Target, a DNA binding domain-containing protein of the excisionase family from Bacillota: MNNKLICFLKELEYIKEYIPPEAFNDLVRKATALAEKDDRLLIASEAAKRLGVSRTTIWRWSKNQLLNFYQLPGGQIRIRESDLEDFIEKHRLISIFTDNGQQNPRQLLI
Starting binder, an 82-residue minibinder: GPEVFRLARRILRLFKDEPEDFFLVAVSIAFELIIIYFKVHPPHVPDEEIEELMDVLRDRVDDDELRRIERSFRERLRRAQQ

The two are predicted to dock like this:
Amino acid sequence: MNNKLICFLKELEYIKEYIPPEAFNDLVRKATALAEKDDRLLIASEAAKRLGVSRTTIWRWSKNQLLNFYQLPGGQIRIRESDLEDFIEKHRLISIFTDNGQQNPRQLLI
Amino acid sequence: GPEVFRLARRILRLFKDEPEDFFLVAVSIAFELIIIYFKVHPPHVPDEEIEELMDVLRDRVDDDELRRIERSFRERLRRAQQ
């Protein structure tokens, strides 16, 4: 992990001057997240099952930047397990402080 | 070929022994790098560089998936230059 991250960031430095700074910073962020602690990547159905929602809801949350995801070259999405657990914990805390009448945690954040 | 394709291939080789999903995420990041580069530097994308990039993927995906990935990448690159 650490050695791959160091190498990846060194490779990205070669392109820094040739692309816009915001694009470079976004690539660095994605590379850093990819090379961090060894997390499982979940498919959308696994994430949906854990949250008790549909795959369509997972897709919607990801597109609205409520849930971090990665898109594969074929268009499929993957979700880091740690990102999903952070999302669950955030919504669980909100649900604890509000009425349990909510259908799912998503409505508490919107 | 252009330095951006060499960079992309080196990134992919760093992750070539990772689980397939992690490797494919690295592929997605490398593709994004190339697309951003040629959106800013539009003139020509060499076919042989794209072929060499796809060769790095060949051992990790079957031929049908590789063709779909290449077609999608070429389309995204073409659209980025419009």

The binder sat against the two N-terminal helices of the target and a short stretch near its C-terminal end. Its helix 1 lay along K4, C7, F8, E11 and I15, a greasy strip with a positive charge at one end and a negative one further along. Its helix 2 crossed I15, I19, A23, L27, K30 and L34, and also reached L41 in a loop and Y70, L72 and P73 beyond it. Charged pairs framed the contact: the binder's R10 with the target's E11, D17 and E18 with K4, D21 with R78, and E32 with K30.

All structures and binding outcomes described here were computed, and none was measured. Each design was compared with the best one so far, called the template.

## F22V/E32P/L33N/E65D

The F22V/E32P/L33N/E65D variant was predicted to bind the target far less tightly than the template, which was kept unchanged. In the template, F22 lay against L34 and L41 of the target, L33 sat on I15 and L27, and E32 paired with K30 while touching L27. E65, on helix 4, had no steady contact. The variant gave no pose that could be trusted, so its new contacts cannot be described. Proline usually disrupts a helix, so E32P probably did harm in the middle of helix 2, but the four edits were not separated.

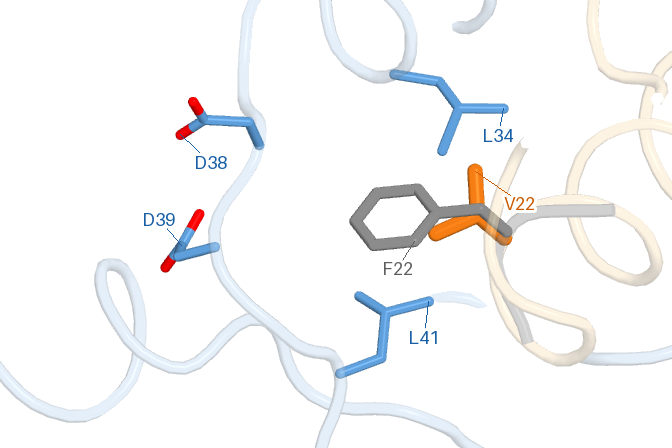
Close-up of F22V near L34, D38, D39 and L41 of the target, with the old side chain in gray, the new one in orange and the target's residues in blue. Each close-up shows one of several predicted models, with close polar atoms joined by dashes; a bond that most other predictions lack is treated as absent in the text.

## L7E/F15E/D17S/E65D

Seemingly, the predicted affinity of the L7E/F15E/D17S/E65D variant was lower than that of the template, which stayed in place. L7 had rested on E11 and I15, F15 on F8 and L34, and D17 had formed a salt bridge with K4. E65 again had no steady contact to lose. No reliable pose came out of the modelling, so the reason must be inferred from the old contacts. The new acids at 7 and 15 would have put charge where the target offered mostly greasy surface, and E7 would also have faced the like charge of E11. The share of each edit is unknown.

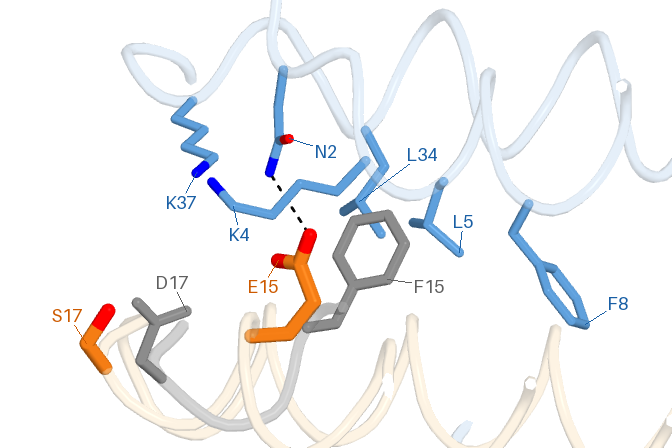
Close-up of F15E and D17S, with N2, K4, L5, F8, L34 and K37 of the target.

## H41N

By prediction, H41N rendered the binder no more or less sticky toward the target, and the template was retained. H41 lies in the loop after helix 2, where its side chain hydrogen-bonded to the backbone of the target's Y18. N41 made the same kind of bond to the same place. Asparagine is smaller than histidine but also polar, which is probably why the exchange cost nothing noticeable.

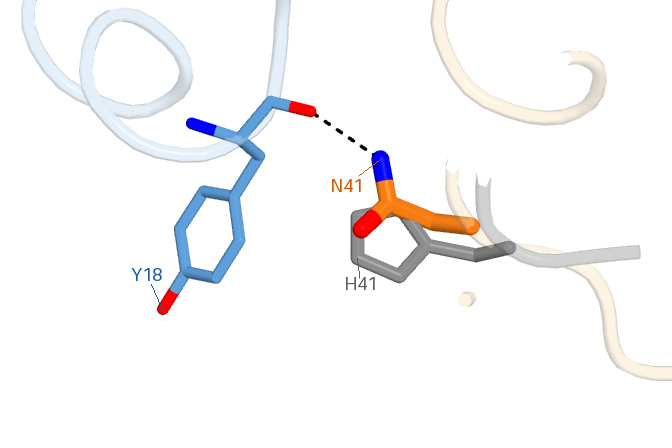
Close-up of H41N beside Y18 of the target.

## H44R

For the H44R variant, predicted affinity stayed level with that of the template, which was again retained. Residue 44 lies in the same loop, slightly further along. Neither H44 nor R44 had a steady contact with the target. The added positive charge therefore had no evident partner, which fits the lack of change.

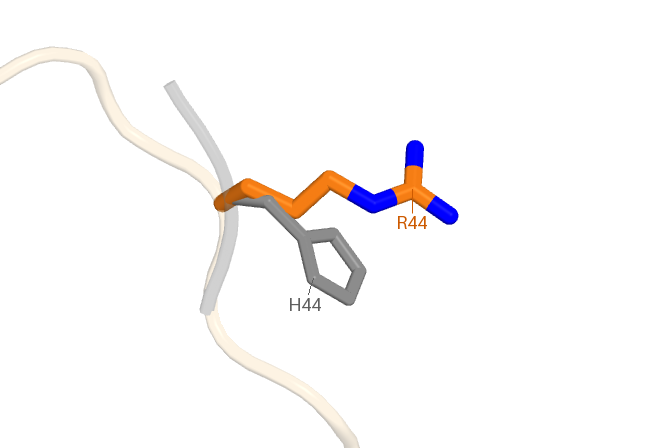
Close-up of H44R, where no target residue is close enough to be drawn.

## D21E/I69S

The D21E/I69S variant was predicted to bind the target more tightly than the template, and it became the new template. D21, at the start of helix 2, had touched L41 and R78 and formed a salt bridge with R78. E21 kept only the contact with L41. On helix 4, S69 still rested on P73, as I69 had done. Elsewhere, I11 gained a contact with E11, but F22 lost L41 and the side chain of S28 lost its hydrogen bond to the backbone of Q71. On balance contacts were lost, so they do not explain the predicted gain, nor do they show which edit brought it.

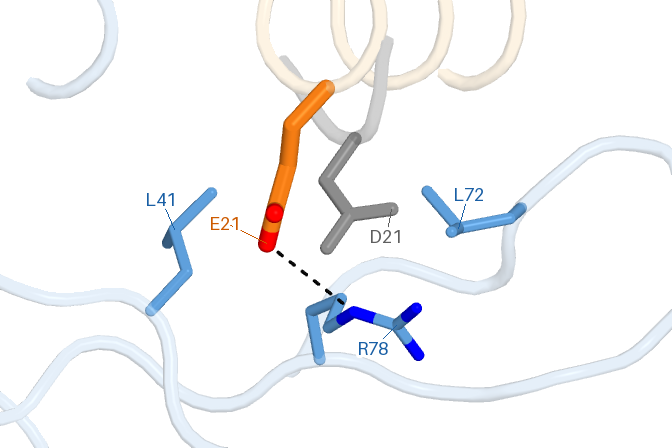
Close-up of D21E with L41, L72 and R78 of the target.

## R10Y/I11M/I36M/R76N

Seemingly, the predicted affinity of the R10Y/I11M/I36M/R76N variant was lower than that of the template, which was kept. R10 had both touched E11 and formed a salt bridge with it, whereas Y10 only touched it. M11 held F8 but lost E11, and M36 kept A23 but lost I19 and L27. R76 had made only marginal contact with Q71, and N76 made none. Around them, L7 gained F8 and L12, while F15 exchanged F8 for M1, L14 lost C7 and E18 no longer lay against K4. Tyrosine cannot supply the positive charge that arginine offered E11, which may account for part of the loss.

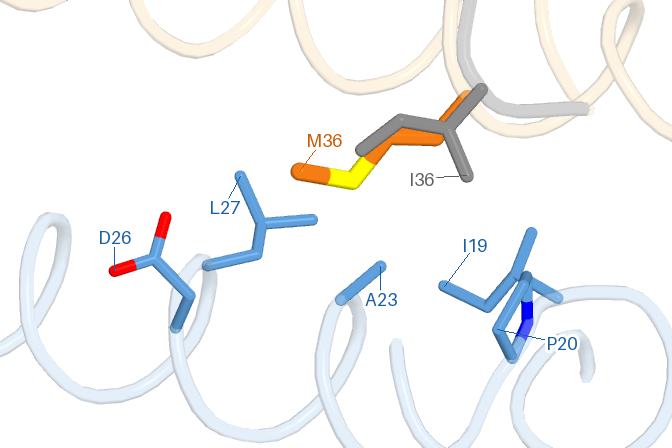
Close-up of I36M with I19, P20, A23, D26 and L27 of the target.

## L24A/H41N

By prediction, L24A/H41N rendered the binder less sticky toward the target, and the template did not change. L24, on helix 2, had rested on P73, and A24 had no steady contact. N41 kept the side-chain hydrogen bond to the backbone of Y18. On helix 1, contacts from I11 to E11, L14 to C7 and F15 to F8 also disappeared. H41N alone had been level in the earlier template, so suspicion falls on L24A: alanine is probably too small to replace leucine against P73.

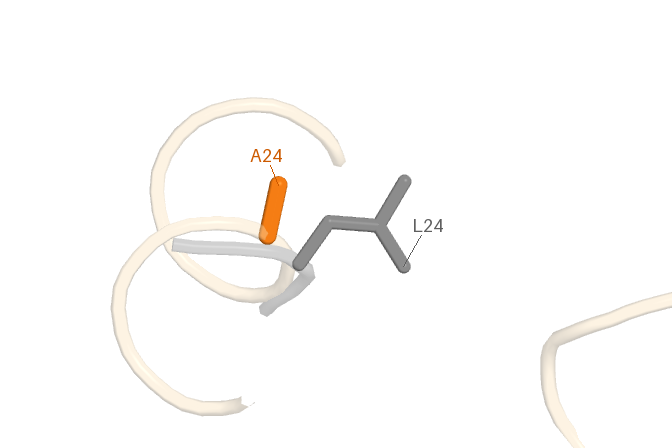
Close-up of L24A, with the old binder laid onto the new pose and no target residue close enough to be drawn.

## L7I/V25I/Y37F/E49D

For the L7I/V25I/Y37F/E49D variant, predicted affinity rose relative to the template, and all four edits were carried forward. I7 still touched E11 but exchanged I15 for Y14. I25 kept L34 and Y70, which V25 had held, and added L41. F37 kept the contacts of Y37 with I15 and Y18, so the tyrosine's hydroxyl was not needed for them. Residue 49, on helix 3, had no steady contact before or after. D17 gained a salt bridge with K4, and R76 a contact with Q71. The larger side chain at 25 probably helped fill the space near L41, but the credit cannot be divided among the edits.

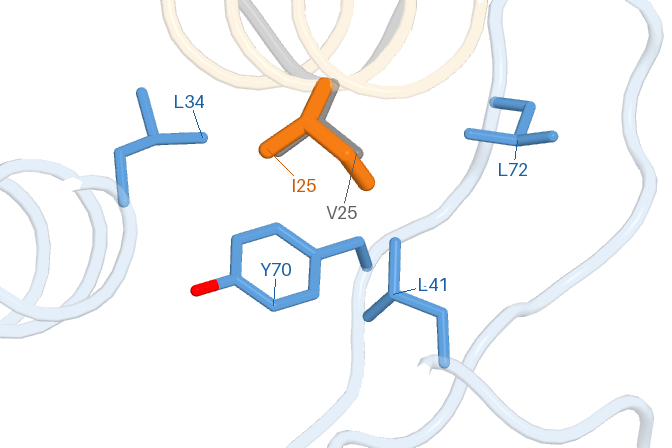
Close-up of V25I with L34, L41, Y70 and L72 of the target.

## R10E

The R10E variant was predicted to bind the target far less tightly than the template, which was retained. R10 had formed a salt bridge with E11. E10 still touched E11, but with the same negative charge, and this repulsion is the likely reason for the large loss. The binder's R6 formed a salt bridge with E11 instead, which evidently did not make up for the change. The salt bridge between D17 and K4 and the contact between F22 and M1 were lost as well.

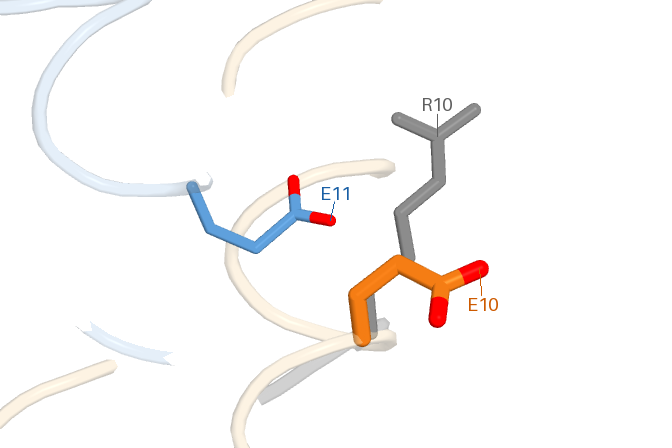
Close-up of R10E facing E11 of the target.

## I25Y

Seemingly, the predicted affinity of the I25Y variant was lower than that of the template, which remained in use. I25 had touched L34, L41 and Y70, and Y25 kept only L34. F15 gained K4 and F22 gained L34, but E21 lost L41, and both L24 and V27 lost P73. The tyrosine ring was probably too bulky for a place that isoleucine had filled well.

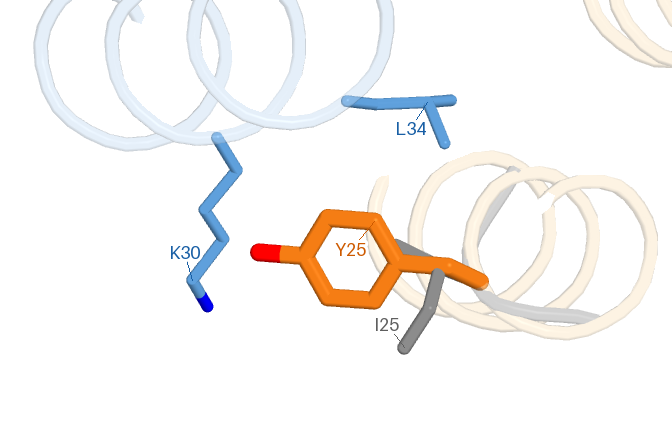
Close-up of I25Y with K30 and L34 of the target, the old binder laid onto the new pose.

## F22L

By prediction, F22L rendered the binder much stickier toward the target, and the edit was carried forward in a new template. F22, near the start of helix 2, had touched only M1 in the preceding template. L22 touched both M1 and L34, and F15 gained a contact with M1. The smaller, flexible leucine probably suited this greasy spot better than the phenylalanine ring. The poor result of F22V does not contradict this, since that edit was tried together with a proline and two others.

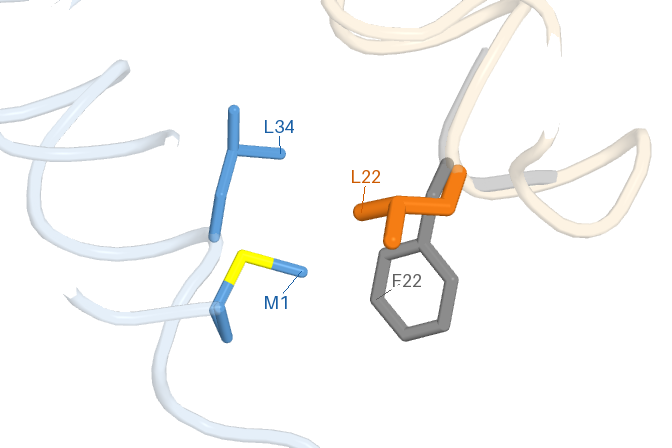
Close-up of F22L with M1 and L34 of the target.

## L33I/I36T/V40A/S72H

For the L33I/I36T/V40A/S72H variant, predicted affinity fell far below that of the template, which was kept. I33 held L27 but exchanged I15 for L12. T36 kept I19 and lost A23 and L27. A40 made only marginal contact with Y18 and P20, where V40 had rested firmly on P20. On helix 4, H72 lay against G75, where S72 had only grazed P73 and G75. L22 also lost M1, and R76 lost Q71. Threonine is smaller and more polar than isoleucine, which probably hurt at 36, though the four edits were not tested apart.

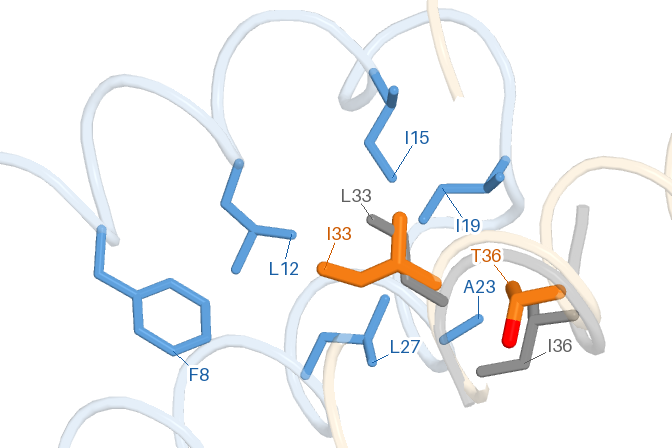
Close-up of L33I and I36T with F8, L12, I15, I19, A23 and L27 of the target.

## F15Y/L33I

The F15Y/L33I variant was predicted to bind the target less tightly than the template, which did not change. F15 had lain against M1, F8 and L34. Y15 kept F8 and L34, lost M1 and added K4 and D38. I33 again took L12 in place of I15. The whole pose shifted: E18 came close to the like charge of D38, E21 formed a salt bridge with K37, and L22 moved from M1 to K37. L14 lost its backbone hydrogen bond to K4, and E21 lost L41. The extra hydroxyl of tyrosine may have fitted poorly among greasy neighbours, but L33I could equally have contributed.

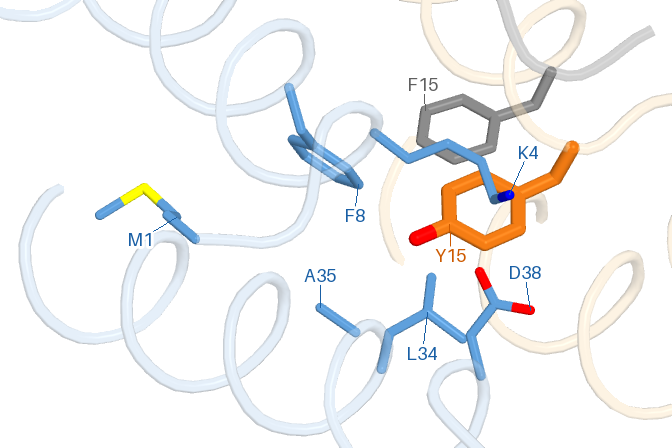
Close-up of F15Y with M1, K4, F8, L34, A35 and D38 of the target.

## E21I/F37M

Seemingly, the predicted affinity of the E21I/F37M variant was far lower than that of the template, which was retained. E21 had touched L41, and I21 touched both R40 and L41. F37 had rested on Y18, and M37 reached I15, Y18 and I19. Nearby, I29 exchanged L34 for A31. Both new side chains thus made more contacts than the old ones, and the contacts do not explain the large predicted loss.

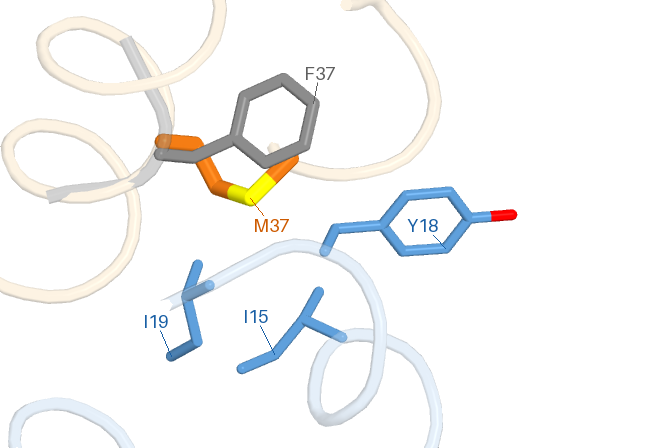
Close-up of F37M with I15, Y18 and I19 of the target.

## V27T/R76Y

By prediction, V27T/R76Y rendered the binder less sticky toward the target, and the template stayed as it was. V27 had rested on P73, whereas T27 lay against L72. R76 had touched Q71, and Y76 had no steady contact. L24 left P73 for L72 and R78, I25 gained A33, and I29 lost L34. Threonine is more polar than valine and so probably a poorer partner for P73, but the loss may also owe something to R76Y.

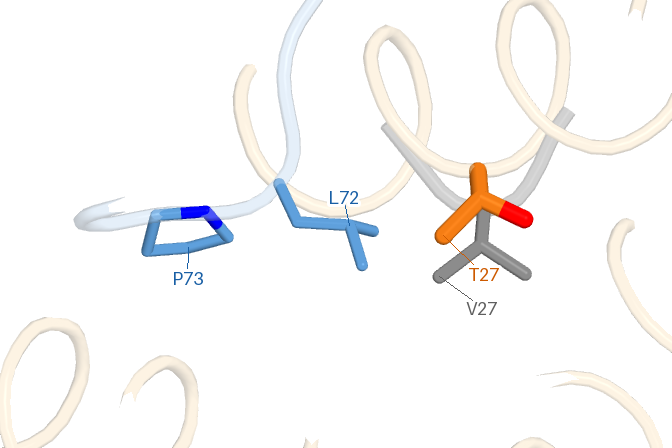
Close-up of V27T with L72 and P73 of the target.

## E21L/S72V

For the E21L/S72V variant, predicted affinity fell far below that of the template, which was kept. L21 held L41 and added D39, and V72 lay firmly on P73 and G74, where S72 had only grazed P73 and G75. V4 and I7 both gained I15. Against this, L24 left P73 for R78, V27 also lost P73, and I25 lost L41. The new side chains made contacts of their own, but the greasy leucine beside the charged D39 was probably a poor match. Neither edit was tried alone.

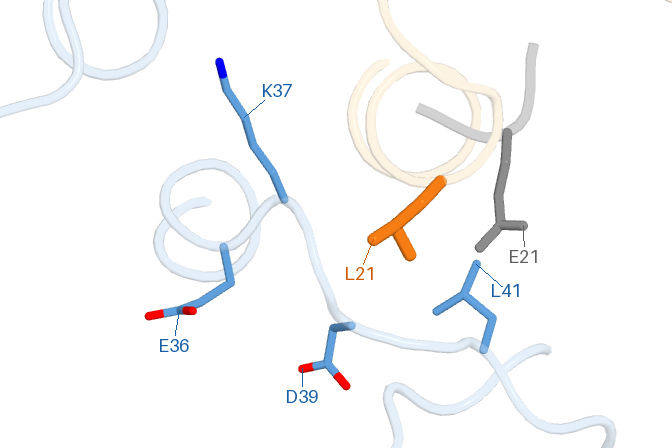
Close-up of E21L with E36, K37, D39 and L41 of the target.

## I11Y/I29L

The I11Y/I29L variant was predicted to bind the target far less tightly than the template, which was left unchanged. I11 had touched F8 and E11, and Y11 kept only F8. I29 had held F8, K30, L34 and Y70, while L29 kept K30, added A31 and lost the other three. F15 also lost F8, and L22 lost both M1 and L34. New contacts from I7 to I15 and salt bridges from R6 to E11 and E21 to R78 did not offset this. Leucine and isoleucine are equally large, so the difference in shape probably mattered at 29, but I11Y may share the blame.

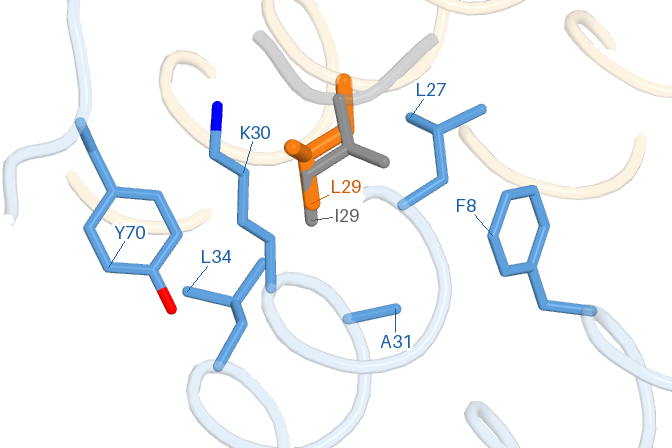
Close-up of I29L with F8, L27, K30, A31, L34 and Y70 of the target.

## The final design

The best design overall was the template set by F22L. It differed from the starting binder by L7I, D21E, F22L, V25I, Y37F, E49D and I69S, and was predicted to bind far more tightly than that binder.

Final binder: GPEVFRIARRILRLFKDEPEELFLIAVSIAFELIIIFFKVHPPHVPDEDIEELMDVLRDRVDDDELRRSERSFRERLRRAQQ

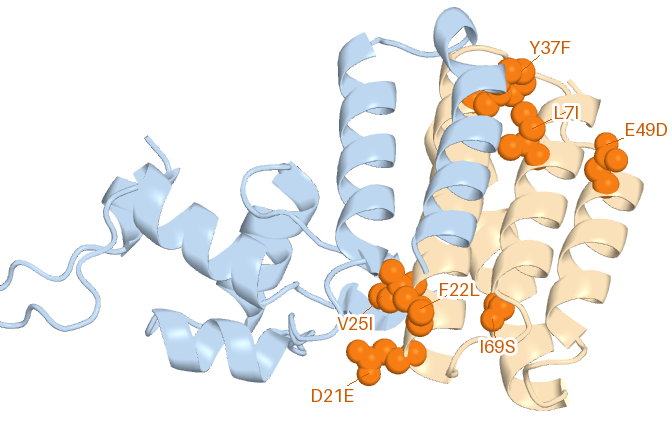
The whole final complex, with the target in pale blue, the binder in pale orange and the side chains that differ from the start shown as orange spheres.

## What this target wants from a binder

The predictions favored a greasy face on helix 2 of the binder, with each side chain fitted in size. Leucine at 22, against M1 and L34, and isoleucine at 25, against L34, L41 and Y70, had the clearest support: F22L brought a large predicted gain by itself, and I25Y a plain loss. Isoleucine at 29 and 36, leucine at 24 and 33, and valine at 27 and 40 also held this face together. Their replacements all accompanied predicted losses, but always in combination, so the weight of each position remains uncertain. The case for leucine at 24, against P73, is a little stronger, because its companion H41N had been neutral alone.

On helix 1, the predictions favored phenylalanine at 15, among M1, F8 and L34, and isoleucine at 11, beside F8 and E11, again from combined edits only. Position 10 wants a positive charge to face E11, and R10E showed the cost of reversing it. D17 and E18 offered negative charge to K4. D17S was tried only alongside other edits, and E18 was never changed.

At 21, glutamate was part of a predicted improvement, while isoleucine and leucine there both accompanied large losses, even though they touched more of the target. Extra contacts alone were therefore a poor guide. At 41, a side chain able to hydrogen-bond to the backbone of Y18 seems to be enough, and position 44 tolerated a change away from the interface.

What the predictions advise against is an acid facing E11, a bulky ring at 25, and, with less certainty, polar or shortened side chains along the greasy face of helix 2 or a proline within it.